# Reading a nanobody interface, one trial at a time

Our target is the ribonuclease P protein component from an unclassified Demequina species, possibly just one domain of it. In bacteria, this small protein assists the RNA subunit of ribonuclease P in trimming precursor tRNAs.

Target sequence: MRRGSRSGRKTMVVYVERTGDASSIAGFAVSRAVGVAVVRNRVKRRLRAIAAELLPTLPAGTHLVVRALPPAAGSSYETLRRDLRDAASSALRKASL

The binder is a nanobody of 124 residues, and most of our attention goes to its three variable loops, CDR1, CDR2 and CDR3.

Starting nanobody sequence: QVQLVESGGSLVQPGGSLRLSCAASGRTIRDYAMGWFRQAPGKEREFVAAINWSGSTINYADSAKGRFTLSRDNTKNTVYLQMNSLKPDDTAVYYCAATLVALDLDRESRYDYWGQGTQVTVSS

Computed backbone of the complex, before any changes:
């Protein structure tokens, strides 16, 4: 992403951009480096569930992009949830400066 | 960046009321979730109440429910904690805090900015 802020954790990098839009959205990037298709689909499904929980807690007009890193394939749901929450919070603080 | 200043703490008798204010400067609180915490002598800081950025969700600690009311006024860049039916156990320094993410607002580690506190003493 050319504009916005980012923050990384063991399992992912999270990009945040504040916009003028009324709604918040989340996008996901899970490259082939994470694993085979079934593994990538599982990681994406888990990240989507976590993001759905997180989006209502963010200010309006927050665009969130989550890029999974290879360790995401072997990590627990709790680890992914912690990493996503922590990285999103950090990136949002940077973007709000 | 965001500076928070609490006021309104004083000495009151049991059963009394106080209204605490937390005035913000540097930035508008419009996008911030706001929380109140308190710390009694010799105890760990504990959650009292929190309000999300829109005011649509307000959470209270069990000790505050039914007695305390948290509200926000974004035009005055201020949050208020109305405390009724005060008890000696409410004696503490009360702190205001702010964060952008309204998740796990009962955990002090979630807050980025903190005030210096205002003393509330409930004693006969």
């Amino acid at each position: 992403m050319r504009r916005g802020s980012r923050s990384g954790r063991k399992t992912m990098v999270v990009y945040v951009e504040r916009t003028g839009d009324a709604s918040s959205i989340a996008g996901f990037a899970v490259s082939r480096a994470v694993g085979v298709a079934v593994v990538r689909n599982r990681v994406k499904r888990r990240l989507r569930a976590i993001a759905a929980e997180l989006l209502p807690t963010l200010p309006a007009g927050t665009h969130l992009v989550v890029r999974a890193l290879p360790p995401a394939a072997g990590s627990s749901y709790e680890t992914l949830r912690r990493d996503l929450r922590d990285a999103a919070s950090s990136a949002l603080r940077k973007a709000s400066l | 960046q965001v500076q928070l200043v609490e006021s309104g703490g004083s000495l009151v008798q049991p059963g009394g009321s106080l209204r605490l204010s937390c005035a913000a400067s540097g930035r508008t609180i419009r996008d911030y979730a706001m929380g109140w915490f308190r710390q009694a002598p010799g105890k760990e800081r504990e959650f009292v109440a929190a309000i999300n950025w829109s005011g649509s969700t307000i959470n209270y600690a069990d000790s505050a429910k039914g007695r305390f009311t948290l509200s926000r006024d974004n035009t005055k860049n201020t949050v208020y904690l109305q405390m009724n039916s005060l008890k000696p156990d409410d004696t503490a320094v009360y702190y205001c805090a702010a964060t952008l993410v309204a998740l796990d607002l009962d955990r002090e580690s979630r807050y980025d900015y903190w005030g210096q506190g205002t003393q509330v003493t409930v004693s006969s």

Residues are numbered straight along each chain, not by an antibody scheme. Structures and outcomes here are all computed, none measured: each effect comes from comparing how a structure prediction model scored the interfaces. How does the starting design sit? The model could not say with confidence, so we begin without a trustworthy list of contacts.

## Trial 1: Trp53Ser + Ser54Asn + Arg110Tyr

The first trial made two changes in CDR2, Trp53Ser and Ser54Asn, and one in CDR3, Arg110Tyr. With all three in place, the binder plausibly binds the target much better, by prediction, and this became the best design so far.

There were no reliable old contacts to compare. In the new model, binder Tyr110 packed against target Arg85, and its backbone hydrogen-bonded to the same residue. Ser53 and Asn54 made no steady contact. One inference is that losing a positive charge at 110 helped, since arginine would repel Arg85. The trial doesn't separate the three changes, though, so the credit stays shared.

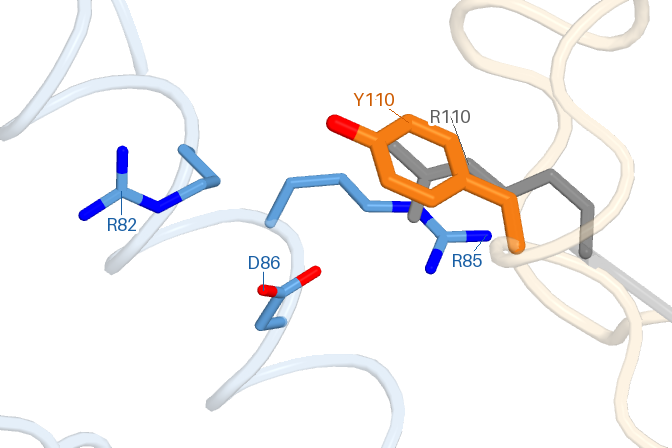
Close-up of Arg110Tyr, with the old side chain in gray, the new one in orange and target residues Arg82, Arg85 and Asp86 in blue. The close-ups each come from a single predicted structure, whose polar contacts are dashed; the text follows the consensus of the predictions, so the two can differ.

## Trial 2: Arg27Lys + Ala33Asn + Leu103Phe

Next came Arg27Lys and Ala33Asn in CDR1, with Leu103Phe in CDR3. Per the model, this set probably enhances recognition of the target, a plain gain, and it was carried forward.

Lys27 kept the hydrogen bond to the backbone of target Ser96, while its packing moved from Ser96 to Leu97. Ala33 had touched nothing steadily; Asn33 packed on target Thr57 and hydrogen-bonded to its backbone. Phe103 stayed among Glu53, Leu54, Arg81 and Arg85, adding Ile50 and giving up Thr57. Elsewhere, binder Asn52 gained a hydrogen bond to the backbone of Pro56. Asparagine's polar side chain can make a bond that alanine's cannot, which may be part of the gain, but the changes came together.

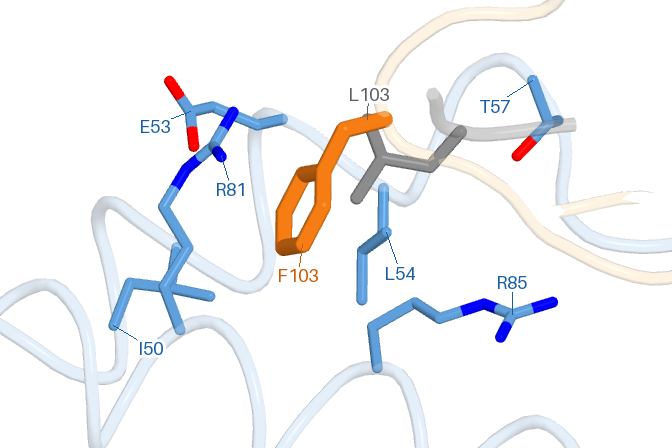
Close-up of Leu103Phe, with target residues Ile50, Glu53, Leu54, Thr57, Arg81 and Arg85.

## Trial 3: Asn33Leu + Ser53Trp + Leu105Tyr

This trial changed one residue in each loop: Asn33Leu, Ser53Trp and Leu105Tyr. Once they are in the sequence, affinity is predicted to be much lower, so the best design so far stayed put.

In that design, Asn33 held the Thr57 backbone, Ser53 lightly brushed target Thr57, Leu58 and Pro59, and Leu105 packed on Thr57. The variant had no reliable placement, so there are no new contacts to read. Leucine's side chain cannot hydrogen-bond, and losing the Asn33 bond may have contributed. We can't tell which change did the most harm.

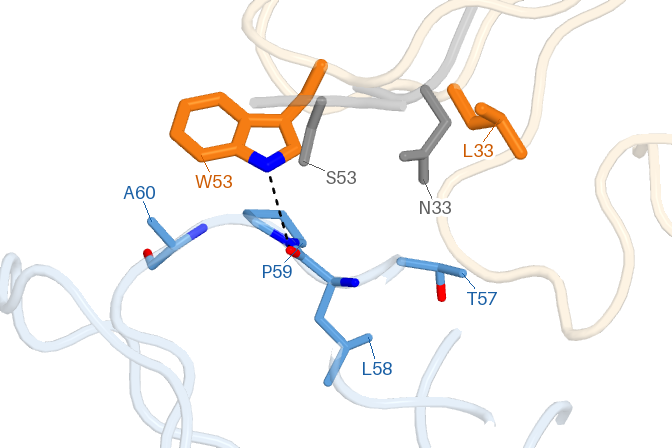
Close-up of Ser53Trp and Asn33Leu, with target residues Thr57, Leu58, Pro59 and Ala60.

## Trial 4: Val101Trp + Ala102Leu + Tyr110Met

Now three changes in CDR3: Val101Trp, Ala102Leu and Tyr110Met. The interaction between the target and this variant suffers badly, according to the prediction, and it was set aside.

Val101 had been well buried, packing on target Leu54, Leu58, Ala88, Ser89 and Leu92, with its backbone hydrogen-bonded to Arg85. The backbone of Ala102 bonded to Thr57, and Tyr110 met Arg85 through both ring and backbone. None of this could be traced in the variant, which the model failed to place reliably. Tryptophan is far larger than valine, so crowding at 101 is a fair suspicion, though not an isolated cause.

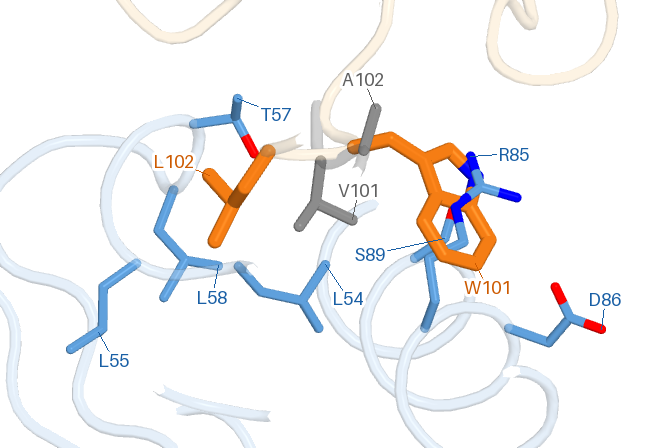
Close-up of Val101Trp and Ala102Leu, the variant laid onto the earlier design's pose, with target residues Leu54, Leu55, Thr57, Leu58, Arg85, Asp86 and Ser89.

## Trial 5: Asn33Leu + Ser53Tyr + Leu105Gly

Asn33Leu returned here, joined by Ser53Tyr and Leu105Gly. With these in place, the binder plausibly binds the target much worse, again by prediction, and the earlier design was kept.

This time we can see contacts. Leu33 only grazed target Thr57, where Asn33 had bonded and packed. Tyr53 gained packing on Leu58 and Ala60. Gly105 lost the Thr57 contact that Leu105 had made, and the bond from Lys27 to the Ser96 backbone vanished too. The likely reading is that new packing at 53 did not repay the losses around Thr57, but the three changes remain tangled.

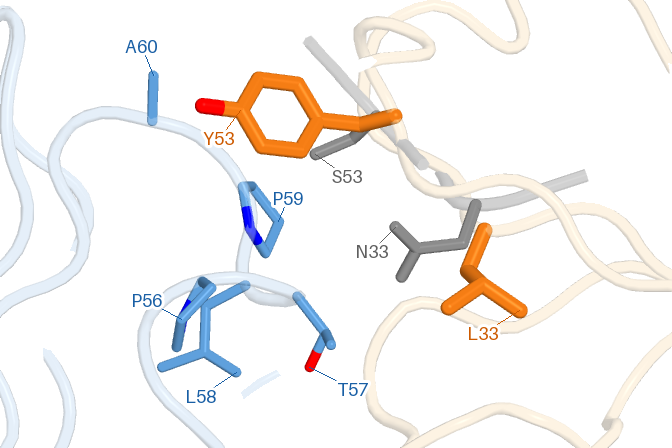
Close-up of Ser53Tyr and Asn33Leu, with target residues Pro56, Thr57, Leu58, Pro59 and Ala60.

## Trial 6: Ser53Gly + Ala102Trp + Tyr110Phe

The changes were Ser53Gly in CDR2, with Ala102Trp and Tyr110Phe in CDR3. Per the model, they probably impair recognition of the target, and severely; the best design so far did not change.

The nanobody settled somewhere else. Trp102 packed on target Tyr15, Val16, Glu17, His63, Leu64 and Val65, and Phe110 on Ala29, Val30 and Ser31. Gly53 had no steady contact. The original site, with Ala102 bonded to Thr57 and Tyr110 against Arg85, was abandoned. A big aromatic at 102 may not fit where a small alanine sat, though the other two changes could have helped move the binder.

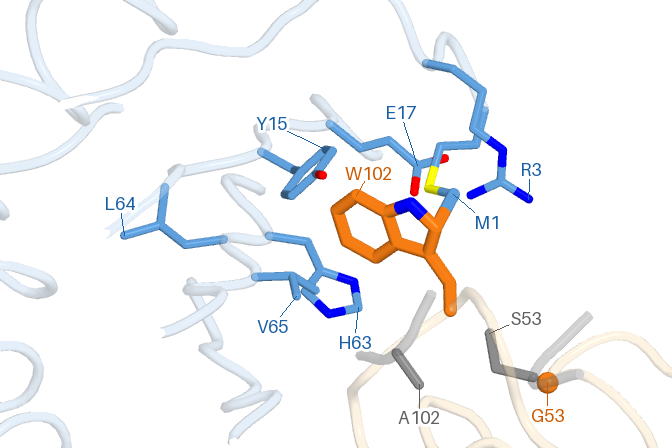
Close-up of Ala102Trp and Ser53Gly, the old binder laid onto the new pose, with target residues Met1, Arg3, Tyr15, Glu17, His63, Leu64 and Val65.

## Trial 7: Lys27Val + Val101Thr + Phe103Glu

Here Lys27Val, Val101Thr and Phe103Glu were tried together. Once they are made, affinity is expected to be much lower, and the variant was dropped.

Before the changes, Lys27 bonded to the Ser96 backbone, Val101 sat in its greasy pocket, and Phe103 packed across target Ile50, Glu53, Leu54, Arg81 and Arg85. Afterwards the model offered no dependable arrangement. Phe103Glu puts a negative charge near target Glu53, and removes a large nonpolar side chain; that may have hurt, despite the arginines nearby. The individual shares are unknown.

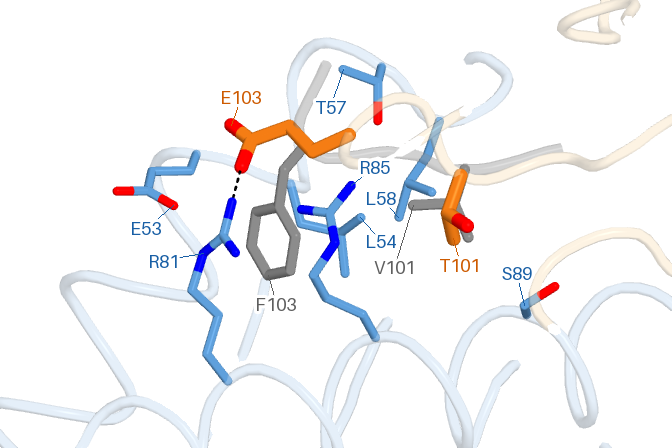
Close-up of Val101Thr and Phe103Glu, with target residues Glu53, Leu54, Thr57, Leu58, Arg81, Arg85 and Ser89.

## Trial 8: Ala102Ser + Phe103Leu + Tyr110Glu

All three changes were in CDR3: Ala102Ser, Phe103Leu and Tyr110Glu. The interaction between the target and this variant is essentially unaffected, by prediction, so the best design so far was retained.

Ser102 kept the backbone hydrogen bond to target Thr57. Leu103 held Glu53, Leu54, Arg81 and Arg85, losing only Ile50. Glu110 kept its backbone bond to Arg85 and exchanged ring packing for a salt bridge. Opposite charges attract, so glutamate is a reasonable partner for that arginine. As a set, these substitutions look tolerable.

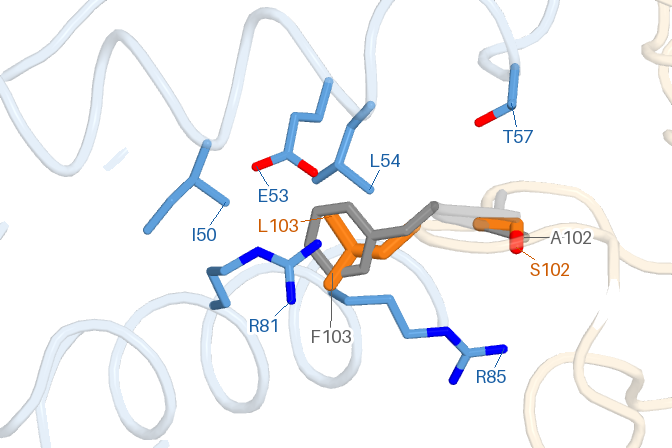
Close-up of Phe103Leu and Ala102Ser, with target residues Ile50, Glu53, Leu54, Thr57, Arg81 and Arg85.

## Trial 9: Lys27Arg + Ala102Ser + Tyr110Gln

Lys27Arg took CDR1 back to its starting residue, alongside Ala102Ser and Tyr110Gln in CDR3. With these in place, the binder plausibly binds the target about the same, in the model's estimate, and the earlier design stayed in front.

Arg27 still packed on target Leu97 but lost the bond to the Ser96 backbone. Ser102 again kept the backbone link to Thr57. Gln110 kept its backbone bond to Arg85 without the packing, and a salt bridge from binder Asp112 to target Arg93 disappeared. Several contacts went, yet the prediction hardly moved; the contacts alone don't explain why.

## Trial 10: Lys27Arg + Ser53Trp + Phe103Leu

This trial combined Lys27Arg, Ser53Trp and Phe103Leu. Per the model, the combination probably impairs recognition of the target by a wide margin, and it was not carried forward.

The contact list looks healthy. Trp53 packed on target Thr57, Leu58, Pro59 and Ala60, and hydrogen-bonded to the backbones of Pro56 and Leu58. Arg27 kept its Ser96 bond, Leu103 lost only Ile50, and binder Asp104 gained a salt bridge with Arg81. So the contacts don't account for the drop. Lys27Arg and Phe103Leu had each appeared in a trial that held level, which makes Ser53Trp the main suspect, not a proven culprit.

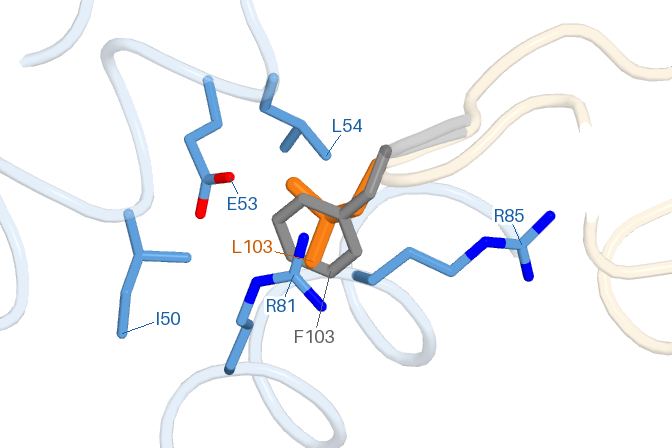
Close-up of Phe103Leu, with target residues Ile50, Glu53, Leu54, Arg81 and Arg85.

## Trial 11: Asn33Ala + Phe103Leu + Tyr110Glu

Asn33Ala was now paired with Phe103Leu and Tyr110Glu. Once these are in the sequence, affinity is predicted to be much lower, leaving the best design so far as it was.

Ala33 made no steady contact, so the side-chain bond to the Thr57 backbone was gone. Also lost were Asn52's bond to Pro56, Ala102's backbone bond to Thr57, and Leu105's packing there. Ser53 did pick up a bond to the Thr57 backbone, and Asp104 a salt bridge with Arg81. Since the two CDR3 changes had been tolerated together in Trial 8, suspicion falls on losing the polar side chain at 33.

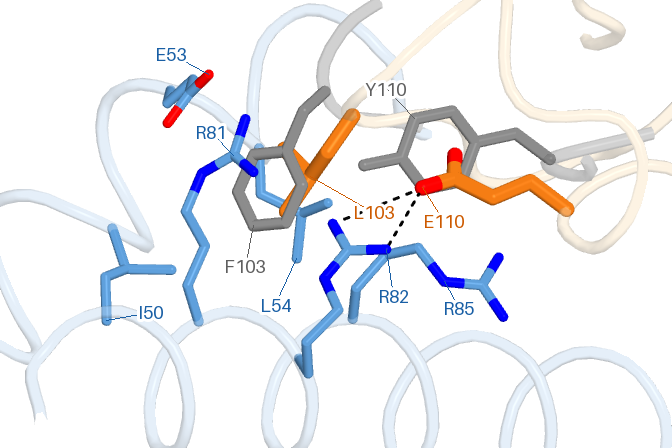
Close-up of Phe103Leu and Tyr110Glu, with target residues Ile50, Glu53, Leu54, Arg81, Arg82 and Arg85.

## Trial 12: Thr99Val + Asp104Gly

Two CDR3 changes this time, Thr99Val and Asp104Gly. The interaction between the target and this variant benefits, by prediction; the gain was plain, and it became the best design so far.

The direct contacts say little. Residue 99 grazed target Arg85 both before and after, and residue 104 had no steady contact either way. Asp112 lost its salt bridge with Arg93, while in the new model it paired with Arg85. Nothing here clearly explains the improvement, and the two changes can't be separated.

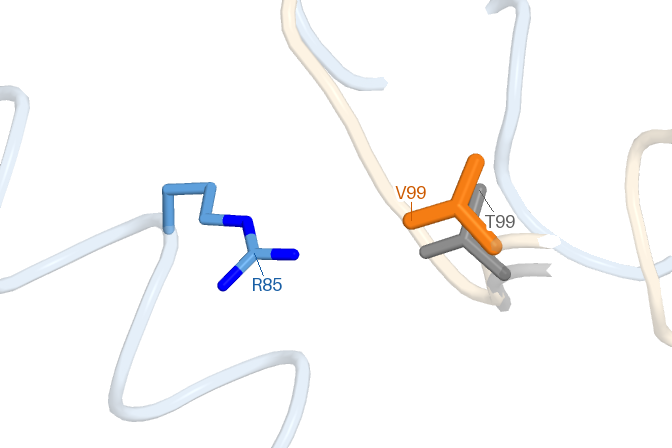
Close-up of Thr99Val, with target residue Arg85.

## Trial 13: Ser53Ile + Ala102Asn + Phe103Ile

Ser53Ile, Ala102Asn and Phe103Ile were made on the new design. With them in place, the binder plausibly binds the target much worse, as modelled, so they were discarded.

Ser53 had now been hydrogen-bonding to the Leu58 backbone, Ala102's backbone to Thr57, and Phe103 packing across Ile50, Glu53, Leu54, Arg81 and Arg85. The variant gave no trustworthy picture of what replaced them. Isoleucine's side chain can't make serine's hydrogen bond, one possible contribution among three.

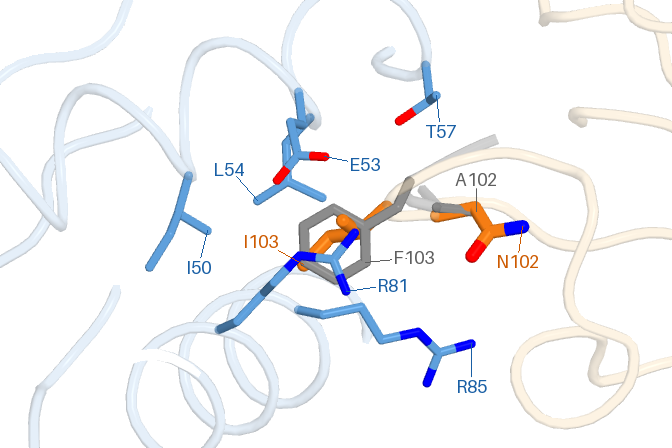
Close-up of Phe103Ile and Ala102Asn, with target residues Ile50, Glu53, Leu54, Thr57, Arg81 and Arg85.

## Trial 14: Leu100Met + Leu105Glu + Asp112Thr

Three more CDR3 positions: Leu100Met, Leu105Glu and Asp112Thr. Per the model, these changes probably impair recognition of the target, to a large degree, and the Trial 12 design remained the reference.

There, Leu100 packed on target Leu92 and Arg93, Leu105 on Thr57, and Asp112 formed a salt bridge with Arg85. The variant could not be placed with any assurance. Threonine has no charge to offer Arg85, so that lost attraction may matter, but the trial can't single it out.

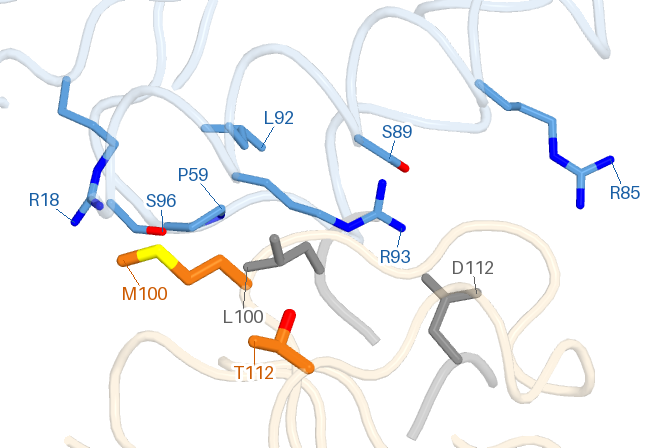
Close-up of Leu100Met and Asp112Thr, with target residues Arg18, Pro59, Arg85, Ser89, Leu92, Arg93 and Ser96.

## Trial 15: Asn33Ala + Ala102Ser + Phe103Ala

Asn33Ala and Ala102Ser came back, now with Phe103Ala. Once they are introduced, affinity is predicted to be much lower, and the design was not advanced.

The binder shifted on the target. Ala33 had no steady contact, and Asn52 lost its bond to the Pro56 backbone. Ser102 still bonded to Thr57 backbone to backbone. Ala103 packed only on Thr57, though its backbone bonded to Arg85, and Val101 lost Leu54. Alanine is probably too small to cover the surface that phenylalanine covered, but Asn33Ala may share the blame.

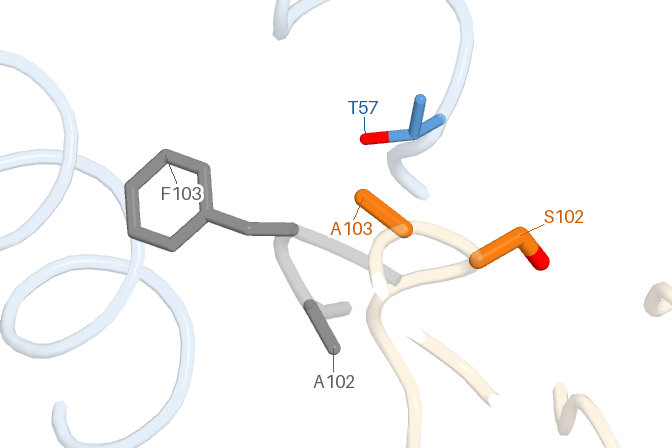
Close-up of Phe103Ala and Ala102Ser, the old binder laid onto the new pose, with target residue Thr57.

## Trial 16: Asn33Pro + Phe103Tyr

Only two changes here: Asn33Pro and Phe103Tyr. The interaction between the target and this variant suffers heavily, the model suggests, and neither was kept.

Asn33's bond and packing at Thr57 and Phe103's broad packing were the contacts at stake, and no reliable pose shows what became of them. Proline's side chain cannot supply the asparagine's hydrogen bond, a likely handicap. Tyrosine differs from phenylalanine by one hydroxyl group, and whether that mattered is unresolved.

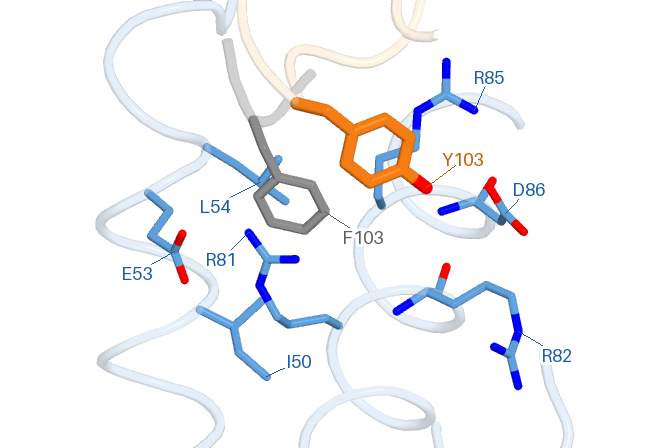
Close-up of Phe103Tyr, the variant laid onto the earlier design's pose, with target residues Ile50, Glu53, Leu54, Arg81, Arg82, Arg85 and Asp86.

## Trial 17: Lys27Leu + Asp31Glu + Leu100Ser

Lys27Leu and Asp31Glu altered CDR1, and Leu100Ser altered CDR3. With these in place, the binder plausibly binds the target much worse, on the model's reckoning, so the reference held.

Lys27 had hydrogen-bonded to target Ser96. Asp31 had formed a salt bridge with Arg18 and packed on Pro59, and Leu100 had packed on Leu92 and Arg93. No dependable contacts emerged for the variant. Leu100Ser swaps a nonpolar side chain for a small polar one, which probably weakens packing. Asp31Glu keeps the charge but is longer, and its own effect can't be read here.

## Trial 18: Ser53Asn + Val99Leu

Ser53Asn in CDR2 was combined with Val99Leu in CDR3. Per the model, the pair probably impairs recognition of the target, a plain loss rather than a collapse, and the best design so far stood.

Asn53 actually gained, bonding to the backbones of both Thr57 and Leu58. But Leu99 lost the light touch on Arg85, Leu105 lost its Thr57 packing, and Asp112 moved its salt bridge from Arg85 to Arg93. Tyr110's backbone bonded to Arg85 again. The extra bond at 53 evidently did not offset the rest, though the contacts don't settle which change was responsible.

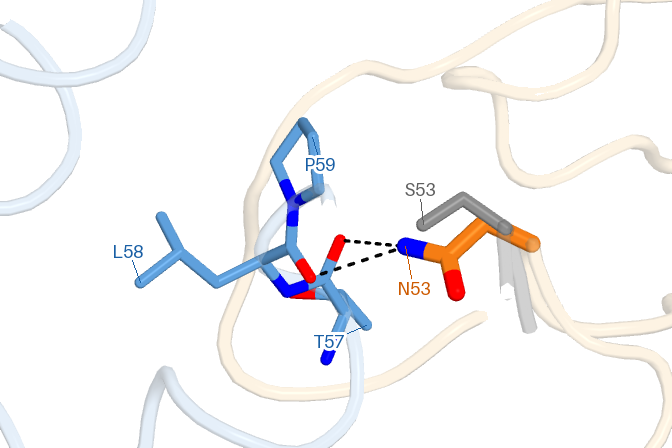
Close-up of Ser53Asn, with target residues Thr57, Leu58 and Pro59.

## Trial 19: Asp31Glu + Asn33Val + Asp112Leu

The final trial joined Asp31Glu and Asn33Val in CDR1 to Asp112Leu in CDR3. Once these are in the sequence, affinity is predicted to be much lower, and they were rejected.

The contacts at risk were Asp31's salt bridge with Arg18, Asn33's hold on Thr57, and Asp112's salt bridge with Arg85. The model gave no reliable placement for the variant. Leucine has no charge to pair with Arg85, and that loss probably hurt, alongside whatever the CDR1 changes did.

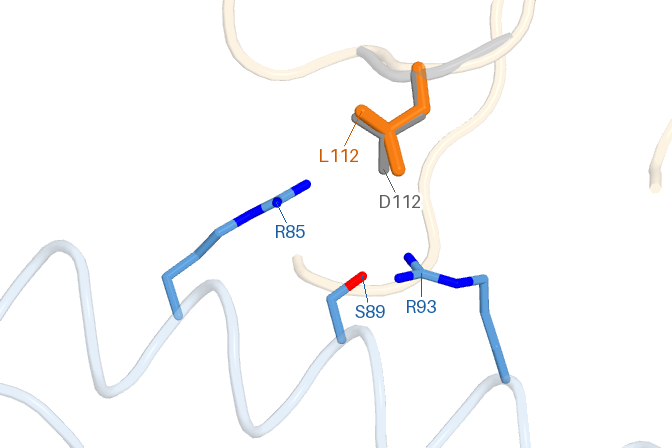
Close-up of Asp112Leu, the variant laid onto the earlier design's pose, with target residues Arg85, Ser89 and Arg93.

## The design that came through

The overall best is the Trial 12 design, predicted to be far better than the starting nanobody. It carries eight changes: Arg27Lys, Ala33Asn, Trp53Ser, Ser54Asn, Thr99Val, Leu103Phe, Asp104Gly and Arg110Tyr.

Final nanobody sequence: QVQLVESGGSLVQPGGSLRLSCAASGKTIRDYNMGWFRQAPGKEREFVAAINSNGSTINYADSAKGRFTLSRDNTKNTVYLQMNSLKPDDTAVYYCAAVLVAFGLDRESYYDYWGQGTQVTVSS

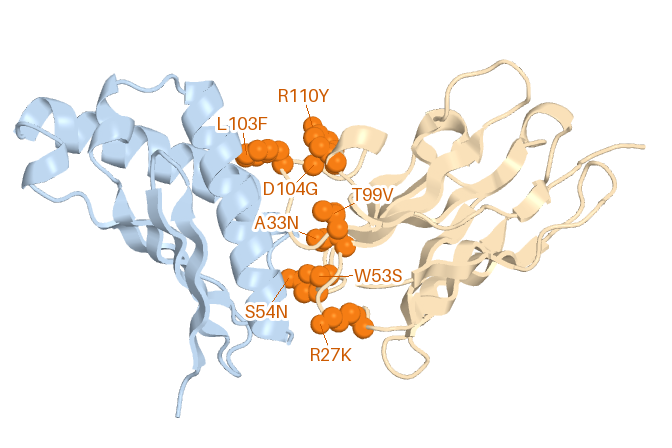
The whole final complex, with the target in pale blue, the binder in pale orange and the side chains that differ from the start shown as orange spheres.

## What this target wants from a binder

The modelled site combines a nonpolar patch, exposed backbone around Pro56 to Leu58, and several arginines. The predictions favor a binder that answers each with matching chemistry.

In CDR1, they favor asparagine at 33, bonded to the Thr57 backbone. Every trial that replaced it, with leucine, alanine, proline or valine, fared far worse, though always in company. Lysine at 27 reaches Ser96, and arginine there was tolerated once; valine and leucine appeared only in failing sets. Aspartate at 31 pairs with Arg18, and both trials with glutamate there did badly, alongside other changes.

In CDR2, Asn52 holds the Pro56 backbone. At 53, small, polar serine looks the safest choice: tryptophan, tyrosine, isoleucine, glycine and, less severely, asparagine all came with losses. More contacts at 53 did not mean a better prediction.

In CDR3, the modelled core is Val101, against Leu54, Leu58, Ala88, Ser89 and Leu92, and Phe103, across Ile50, Leu54 and the arginines. Keep 101 compact and nonpolar. At 103, phenylalanine is favored and leucine can serve, while glutamate, alanine, isoleucine and tyrosine appeared only in failing combinations. Position 102 works through its backbone, so small alanine or serine suits it; larger residues came with heavy losses. Nonpolar leucine at 100 and 105, and a negative charge at 112 facing Arg85, also look worth keeping. Position 110 is more forgiving, since tyrosine, glutamate and glutamine all held up in at least one trial.

What should you avoid? On these predictions, bulky side chains at 53, 101 and 102, the loss of asparagine at 33, and the loss of the acid at 112. Most changes were tested in groups, so treat these as well-supported suspicions, still waiting for single-change tests and for the bench.